Student: The target is the prevent-host-death protein of an Actinomycetes bacterium, possibly just one domain of it: MSRITVTIPSSDLSRNPAKAFGLAEESPVRLTRRDGQDLVLMSEQDDNAREELLRLAAELIAVAVDDQGTLVERMVQRFSWMLALDEKAQVACTADLIRSARASFSTGARPLLLSTLDSWRETAEAIALGLDKVPVDWLDEPERVERP

The starting design is a 71-residue minibinder: SYERFFKILMSKSPTELARYFKIKMLREHGIAVLLSEVVESFEELQKLARETGDPEEVYQAFLEVYNRFKR

Folding the sequences together gives this model.
């Protein structure tokens, strides 16, 4: 997502903007210029994702350097949407975020951290909307059906 | 019953179905599945249901989805 995989000269952008826009929608594109720095053409979605990742990294550092309370309590303080999760889910969320952060920064697999965050935030939002109180037993395997 | 599953599957949007599945996976396994991936699976299940009209076959396809998302 944040990795530049394609490089094109700026003349290609001028000649065929639609192709360049299509490439940028897939991943950031480096634009070379005859007289200037290389530029990066990227989607607003990619730019926002990069900014969110930096903000998330800062929050995780703040949790790591804090020595007040348990790890989970410190995570909930920083990620207040976790308040919608029960204690068991808060523990699972904390473990997943820490594990995915380690994987993302050590290997460059940054989408894993962001997708983990999205998955848990979506769950917390669903609970806040009351969906945790709706029966989901219709998803369970039916008992054997007897014919009348 | 398989028929109840089929009826509900066909009466709700894929996004709403995916949110129920998300709650099931959280409750049973402590897993937060990604909504966009689950939505795609329910779109495919609804397509199968329209094509076959067979509640049991569709539920078996759902079990494959369920097992794919649990770890």
């Amino acid at each position: 997502m944040s990795r530049i995989t394609v490089t094109i000269p700026s003349s290609d952008l001028s000649r065929n903007p639609a192709k360049a826009f299509g490439l940028a929608e897939e991943s950031p594109v480096r634009l070379t210029r005859r007289d200037g720095q290389d530029l990066v053409l990227m989607s607003e979605q990619d730019d926002n994702a990069r900014e969110e990742l930096l903000r998330l990294a800062a929050e995780l550092i703040a949790v790591a350097v804090d020595d007040q309370g348990t790890l989970v309590e410190r995570m909930v303080q920083r990620f207040s949407w976790m308040l919608a999760l029960d204690e068991k889910a808060q523990v699972a969320c904390t473990a997943d975020l820490i594990r995915s952060a380690r994987a993302s920064f050590s290997t460059g697999a940054r989408p894993l951290l962001l997708s983990t965050l999205d998955s848990w935030r979506e769950t917390a939002e669903a609970i806040a909307l009351g969906l945790d109180k709706v029966p989901v037993d219709w998803l369970d395997e039916p008992e054997r059906v007897e014919r009348p | 019953s398989y028929e109840r599953f089929f009826k509900i599957l066909m009466s709700k949007s894929p996004t709403e179905l995916a949110r129920y599945f998300k709650i099931k996976m959280l409750r049973e396994h402590g897993i937060a599945v990604l909504l966009s991936e689950v939505v795609e699976s329910f779109e495919e299940l609804q397509k199968l249901a329209r094509e076959t009209g067979d509640p049991e076959e569709v539920y078996q396809a759902f079990l494959e989805v369920y097992n794919r998302f649990k770890r």

How does it sit on the target?

Tutor: Every structure and binding effect here is computed, with none measured. The binder's helix 2 lies against the target's helical stretch from S119 to D132. Binder helices 1, 2 and 4 also meet the target loop that follows, where hydrophobic W138 and L139 sit among acidic D137, D140 and E141. Each design builds on the current lead, the best so far, and all substitutions are in the binder.

Student: What do L26A and Y59D do together?

Tutor: Predicted affinity increases, and this design becomes the current lead. In helix 2, the smaller A26 still touches target W120 but leaves T123. In helix 4, Y59 lies along target D140 to P142 and hydrogen-bonds to the loop's backbone, whereas D59 simply rests against L139. The binder also shifts, moving its I8 from target W138 to V136 and D137. Neither substitution can be credited alone.

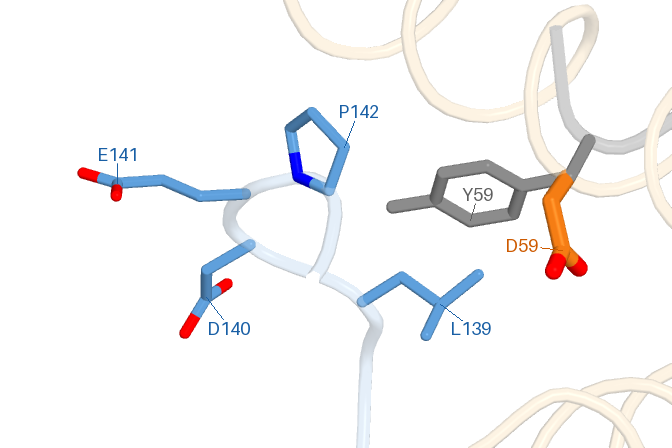
Y59D is shown with the old side chain gray, the new one orange, and target L139, D140, E141 and P142 blue. Throughout, dashed lines are the polar contacts of just the one model drawn; a bond that most other predictions lack is treated as absent in the text.

Student: How about L34Y?

Tutor: It brings a predicted loss, so L34 stays. This loop leucine hydrogen-bonds through its backbone to target S119. Tyrosine instead leans on S115 and S119, while binder V33 picks up a backbone bond to S119. The bulkier ring may rearrange the loop unfavorably.

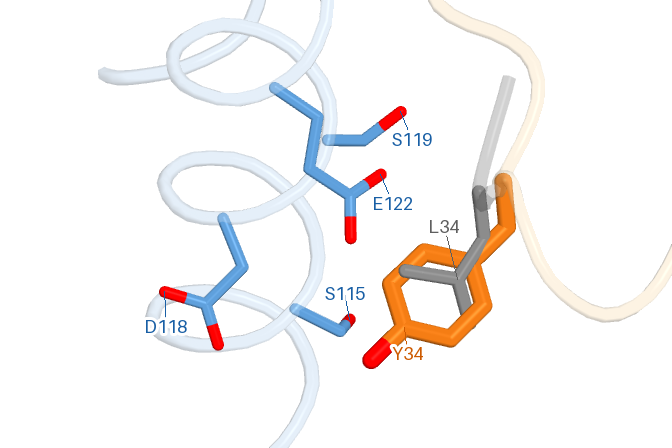
L34Y appears with target S115, D118, S119 and E122.

Student: And R27I with F62R?

Tutor: Predicted affinity decreases sharply, and both are dropped. In helix 2, I27 touches target I127 and D132 but cannot keep arginine's salt bridge to D132. In helix 4, R62 trades phenylalanine's packing against target W138 and L139 for contact with P142 and hydrogen bonds to the loop's backbone, and the binder shifts. Losing either the charge pair or the aromatic packing could be responsible.

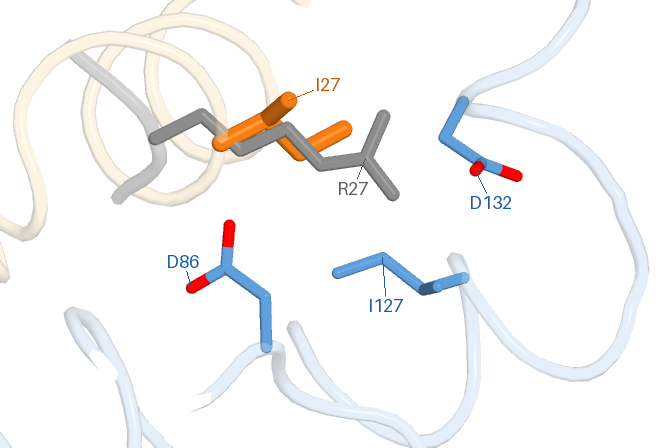
R27I is drawn with target D86, I127 and D132.

Student: What happens with F5Y and I23G?

Tutor: There is a large predicted loss, and the current lead stands. In the lead, F5 of helix 1 meets target W138 and L139, and I23 of helix 2 nestles among A126, I127, L131 and D132. The new design cannot be placed reliably, so its contacts are unknown. Glycine removes a side chain and can loosen a helix, but F5Y may contribute too.

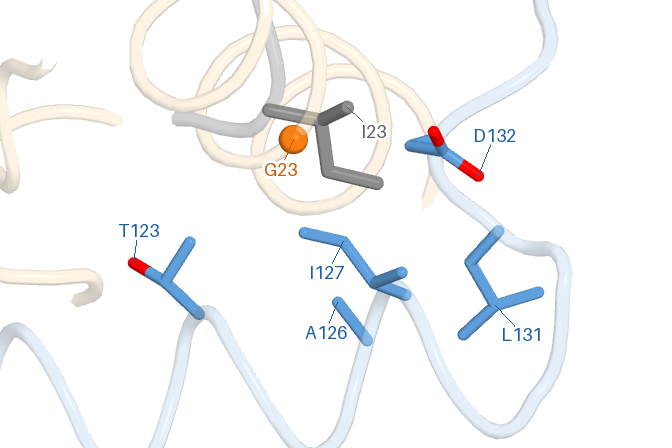
I23G is shown with target T123, A126, I127, L131 and D132.

Student: What does Y66F do?

Tutor: Predicted affinity is essentially unchanged, so Y66 remains. Neither ring at this helix 4 position touches the target consistently here, which may be why the hydroxyl matters little.

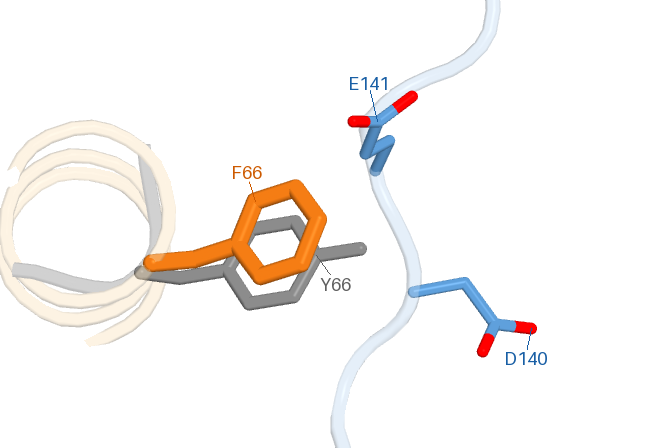
Y66F appears with target D140 and E141.

Student: And K24F?

Tutor: Predicted affinity decreases, and lysine is kept. K24, in helix 2, lies against target W138 and forms a salt bridge with D140. Phenylalanine preserves the tryptophan contact but has no charge, so the missing bridge is the likely cost.

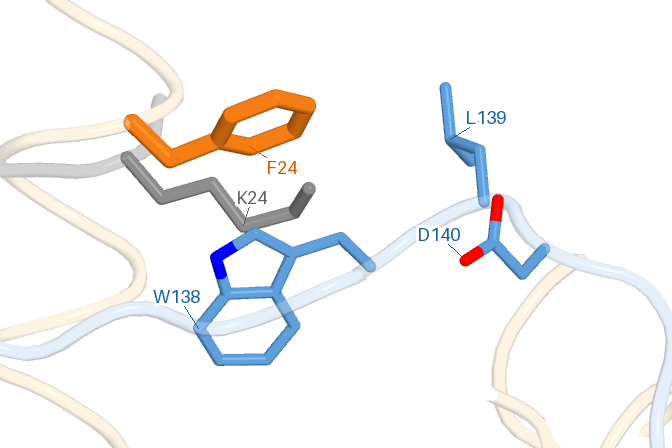
K24F is drawn with target W138, L139 and D140.

Student: What about I23F together with K24L?

Tutor: The predicted loss is large, and neither is carried forward. No dependable bound arrangement emerges. Phenylalanine may be too bulky for isoleucine's place by target A126 and I127, while leucine cannot reproduce lysine's salt bridge to D140. Their effects cannot be separated.

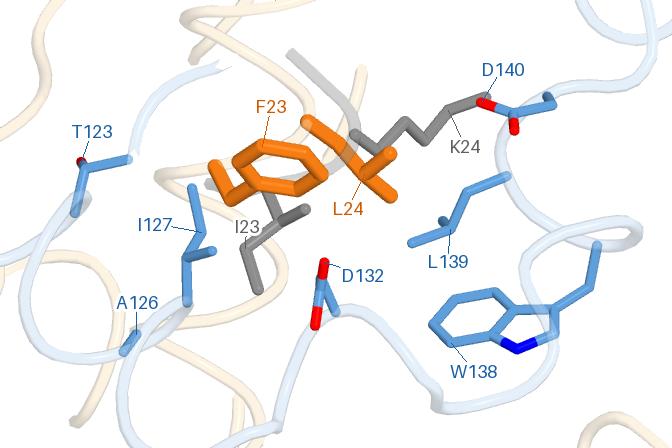
I23F and K24L are shown with target T123, A126, I127, D132, W138, L139 and D140.

Student: How does F62Y fare?

Tutor: It gives a predicted gain and joins the current lead. Tyrosine sits against target W138 and L139 just as phenylalanine does, while binder I8 loses touch with V136. A hydroxyl might suit the polar surroundings of this hydrophobic patch, but no new hydrogen bond appears, and the contacts do not explain the gain.

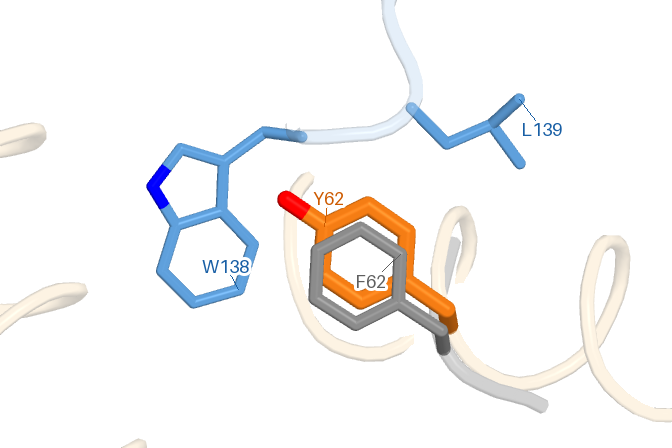
F62Y appears with target W138 and L139.

Student: What about I23R?

Tutor: Predicted affinity decreases steeply, so I23 stays. With arginine, the binder has no reliable placement on the target. This substitution isolates position 23, and suggests that a long, charged side chain fits poorly against target A126, I127 and L131, even with acidic D132 nearby.

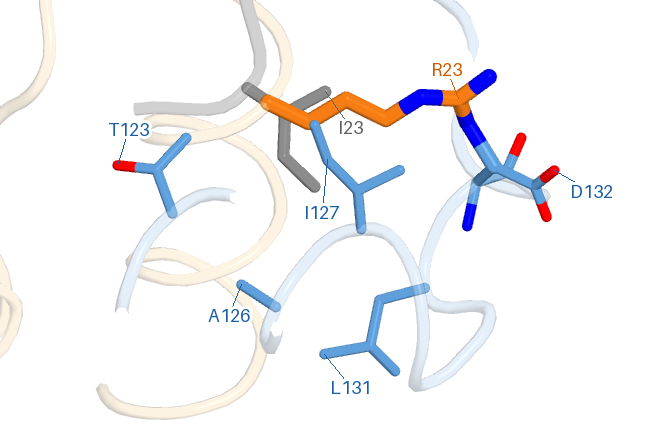
I23R is drawn with target T123, A126, I127, L131 and D132.

Student: And K22Q?

Tutor: Predicted affinity increases, making this the current lead. In helix 2, K22 forms a salt bridge with target E122 and hydrogen-bonds to T123 and the backbone of S119. Glutamine makes only a hydrogen bond to E122. However, binder R19 now bonds to the backbone of E122 and touches A126, and binder L34 moves from target S115 to D118. The shorter, neutral side chain may let its neighbors settle better, so a salt bridge is not automatically the best choice.

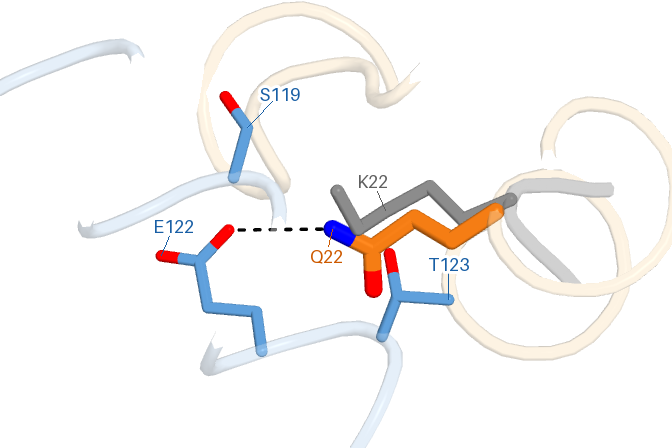
K22Q is shown with target S119, E122 and T123.

Student: What comes of K70I?

Tutor: Predicted affinity holds about level, and the substitution is not adopted. Neither residue, at the end of helix 4, has a lasting target contact. Elsewhere, binder K24 regains a salt bridge to target D140 that the current lead lacks, but binder E28 also nears that acid, so attraction and repulsion may cancel.

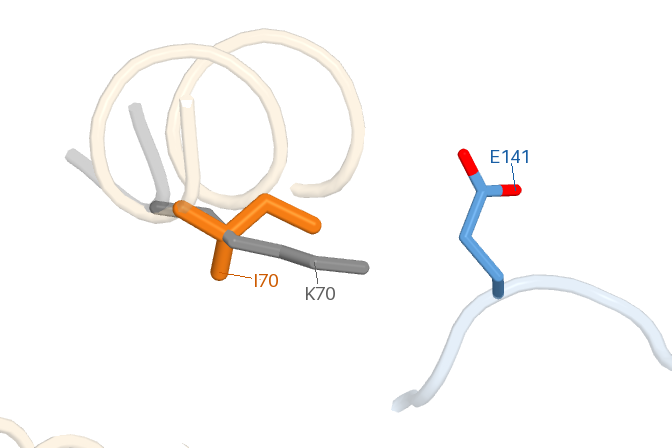
K70I appears with target E141.

Student: How about Y62W with K70A?

Tutor: There is no clear predicted gain or loss, so the current lead stays. Tryptophan covers target W138 and L139 as tyrosine does, and position 70 remains unengaged. Binder Y2 picks up contact with L139 while binder L63 loses it. Position 62 seems to accommodate a larger aromatic ring, at least in this pairing.

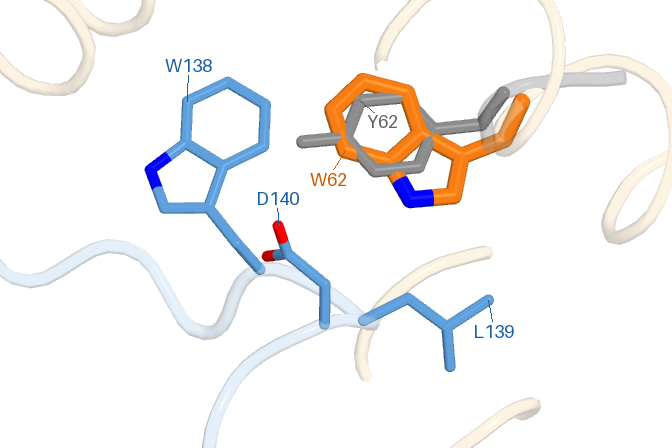
Y62W is drawn with target W138, L139 and D140.

Student: What does I8V do?

Tutor: Predicted affinity hardly moves, and I8 is retained. Both side chains reach from helix 1 to target D137, so isoleucine's extra carbon appears to add little.

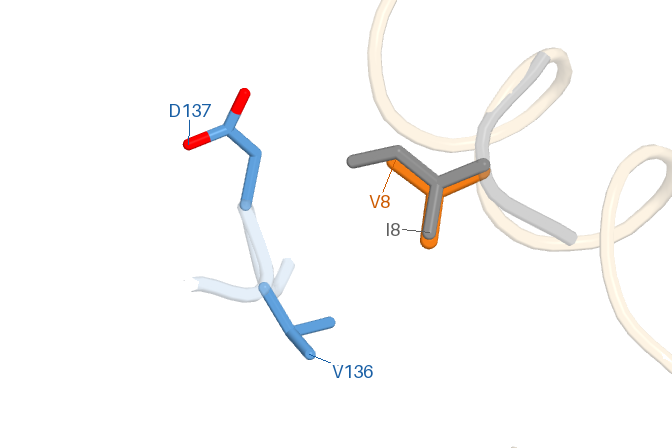
I8V is shown with target V136 and D137.

Student: And L63Y?

Tutor: The design has much the same predicted affinity and is set aside. In helix 4, leucine touches target L139 and E141. Tyrosine keeps L139, exchanges E141 for P142 and hydrogen-bonds to the backbone of D140. That bond may merely replace one the groups would otherwise make with water.

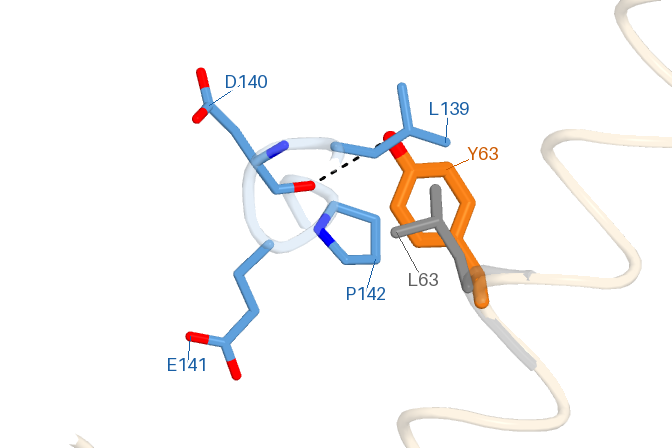
L63Y appears with target L139, D140, E141 and P142.

Student: What does K24F do on this lead?

Tutor: This time predicted affinity is about unchanged, and K24 stays. Here lysine only rests against target W138, which phenylalanine also does. That fits the earlier inference: the substitution seems costly when there is a salt bridge to D140 to lose.

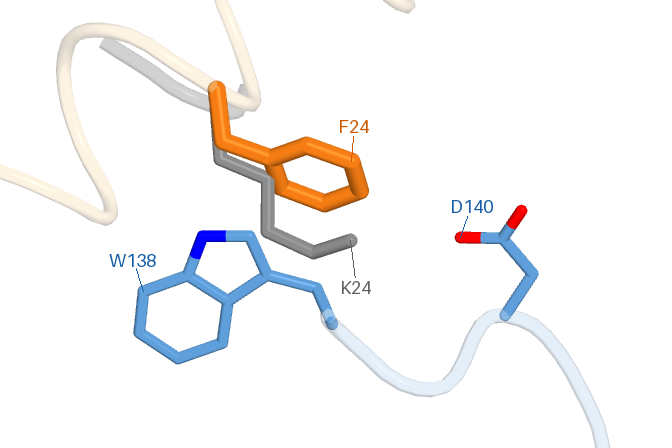
K24F is drawn with target W138 and D140.

Student: What about Y20H with K70G?

Tutor: Predicted affinity stays similar, so neither is kept. In helix 2, histidine meets target L131, V134 and V136 as tyrosine does, suggesting that a smaller ring can serve. G70, like lysine, makes no persistent contact.

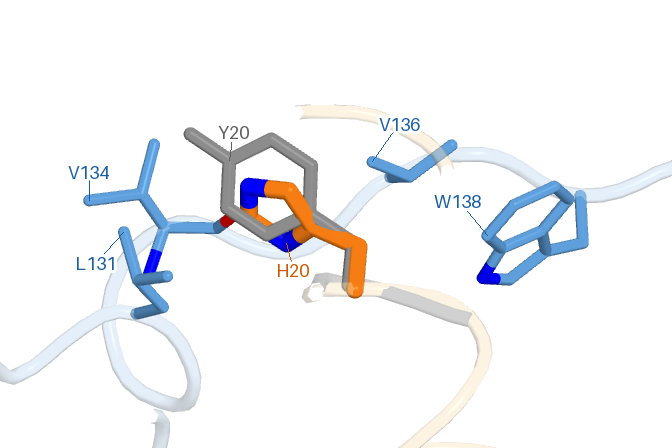
Y20H is shown with target L131, V134, V136 and W138.

Student: Which design is best overall?

Tutor: The one carrying L26A, Y59D, F62Y and K22Q, with a confidently modelled interface and a large predicted gain over the start: SYERFFKILMSKSPTELARYFQIKMAREHGIAVLLSEVVESFEELQKLARETGDPEEVDQAYLEVYNRFKR

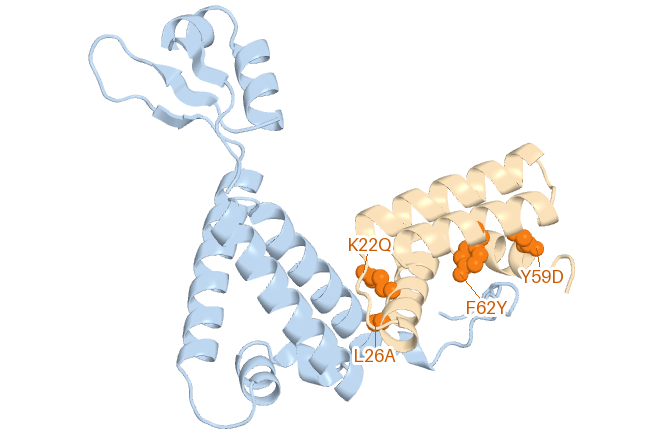
The whole final complex shows the target in pale blue and the binder in pale orange, with side chains that differ from the start as orange spheres.

Student: So what does this target want from a binder?

Tutor: Along the target's helical stretch, the predictions favor isoleucine at binder position 23, against A126, I127 and L131, and glutamine over lysine at 22, facing E122. Binder R27 pairs with target D132, though its value is never tested alone, and a ring at binder position 20 covers L131, V134 and V136.

At the target's loop, they favor enclosing W138 and L139 with hydrophobic side chains, including binder F5, F21, F42 and L63, and an aromatic at 62, where tyrosine beats phenylalanine. Binder A26 and D59 are favored as a pair, while positions 8, 63, 66 and 70 tolerate the substitutions tried.

The predictions argue against arginine at 23, tyrosine at 34, and removing K24's charge where it pairs with target D140. Glycine or phenylalanine at 23, isoleucine at 27 and arginine at 62 also look risky, although each appears only alongside another substitution.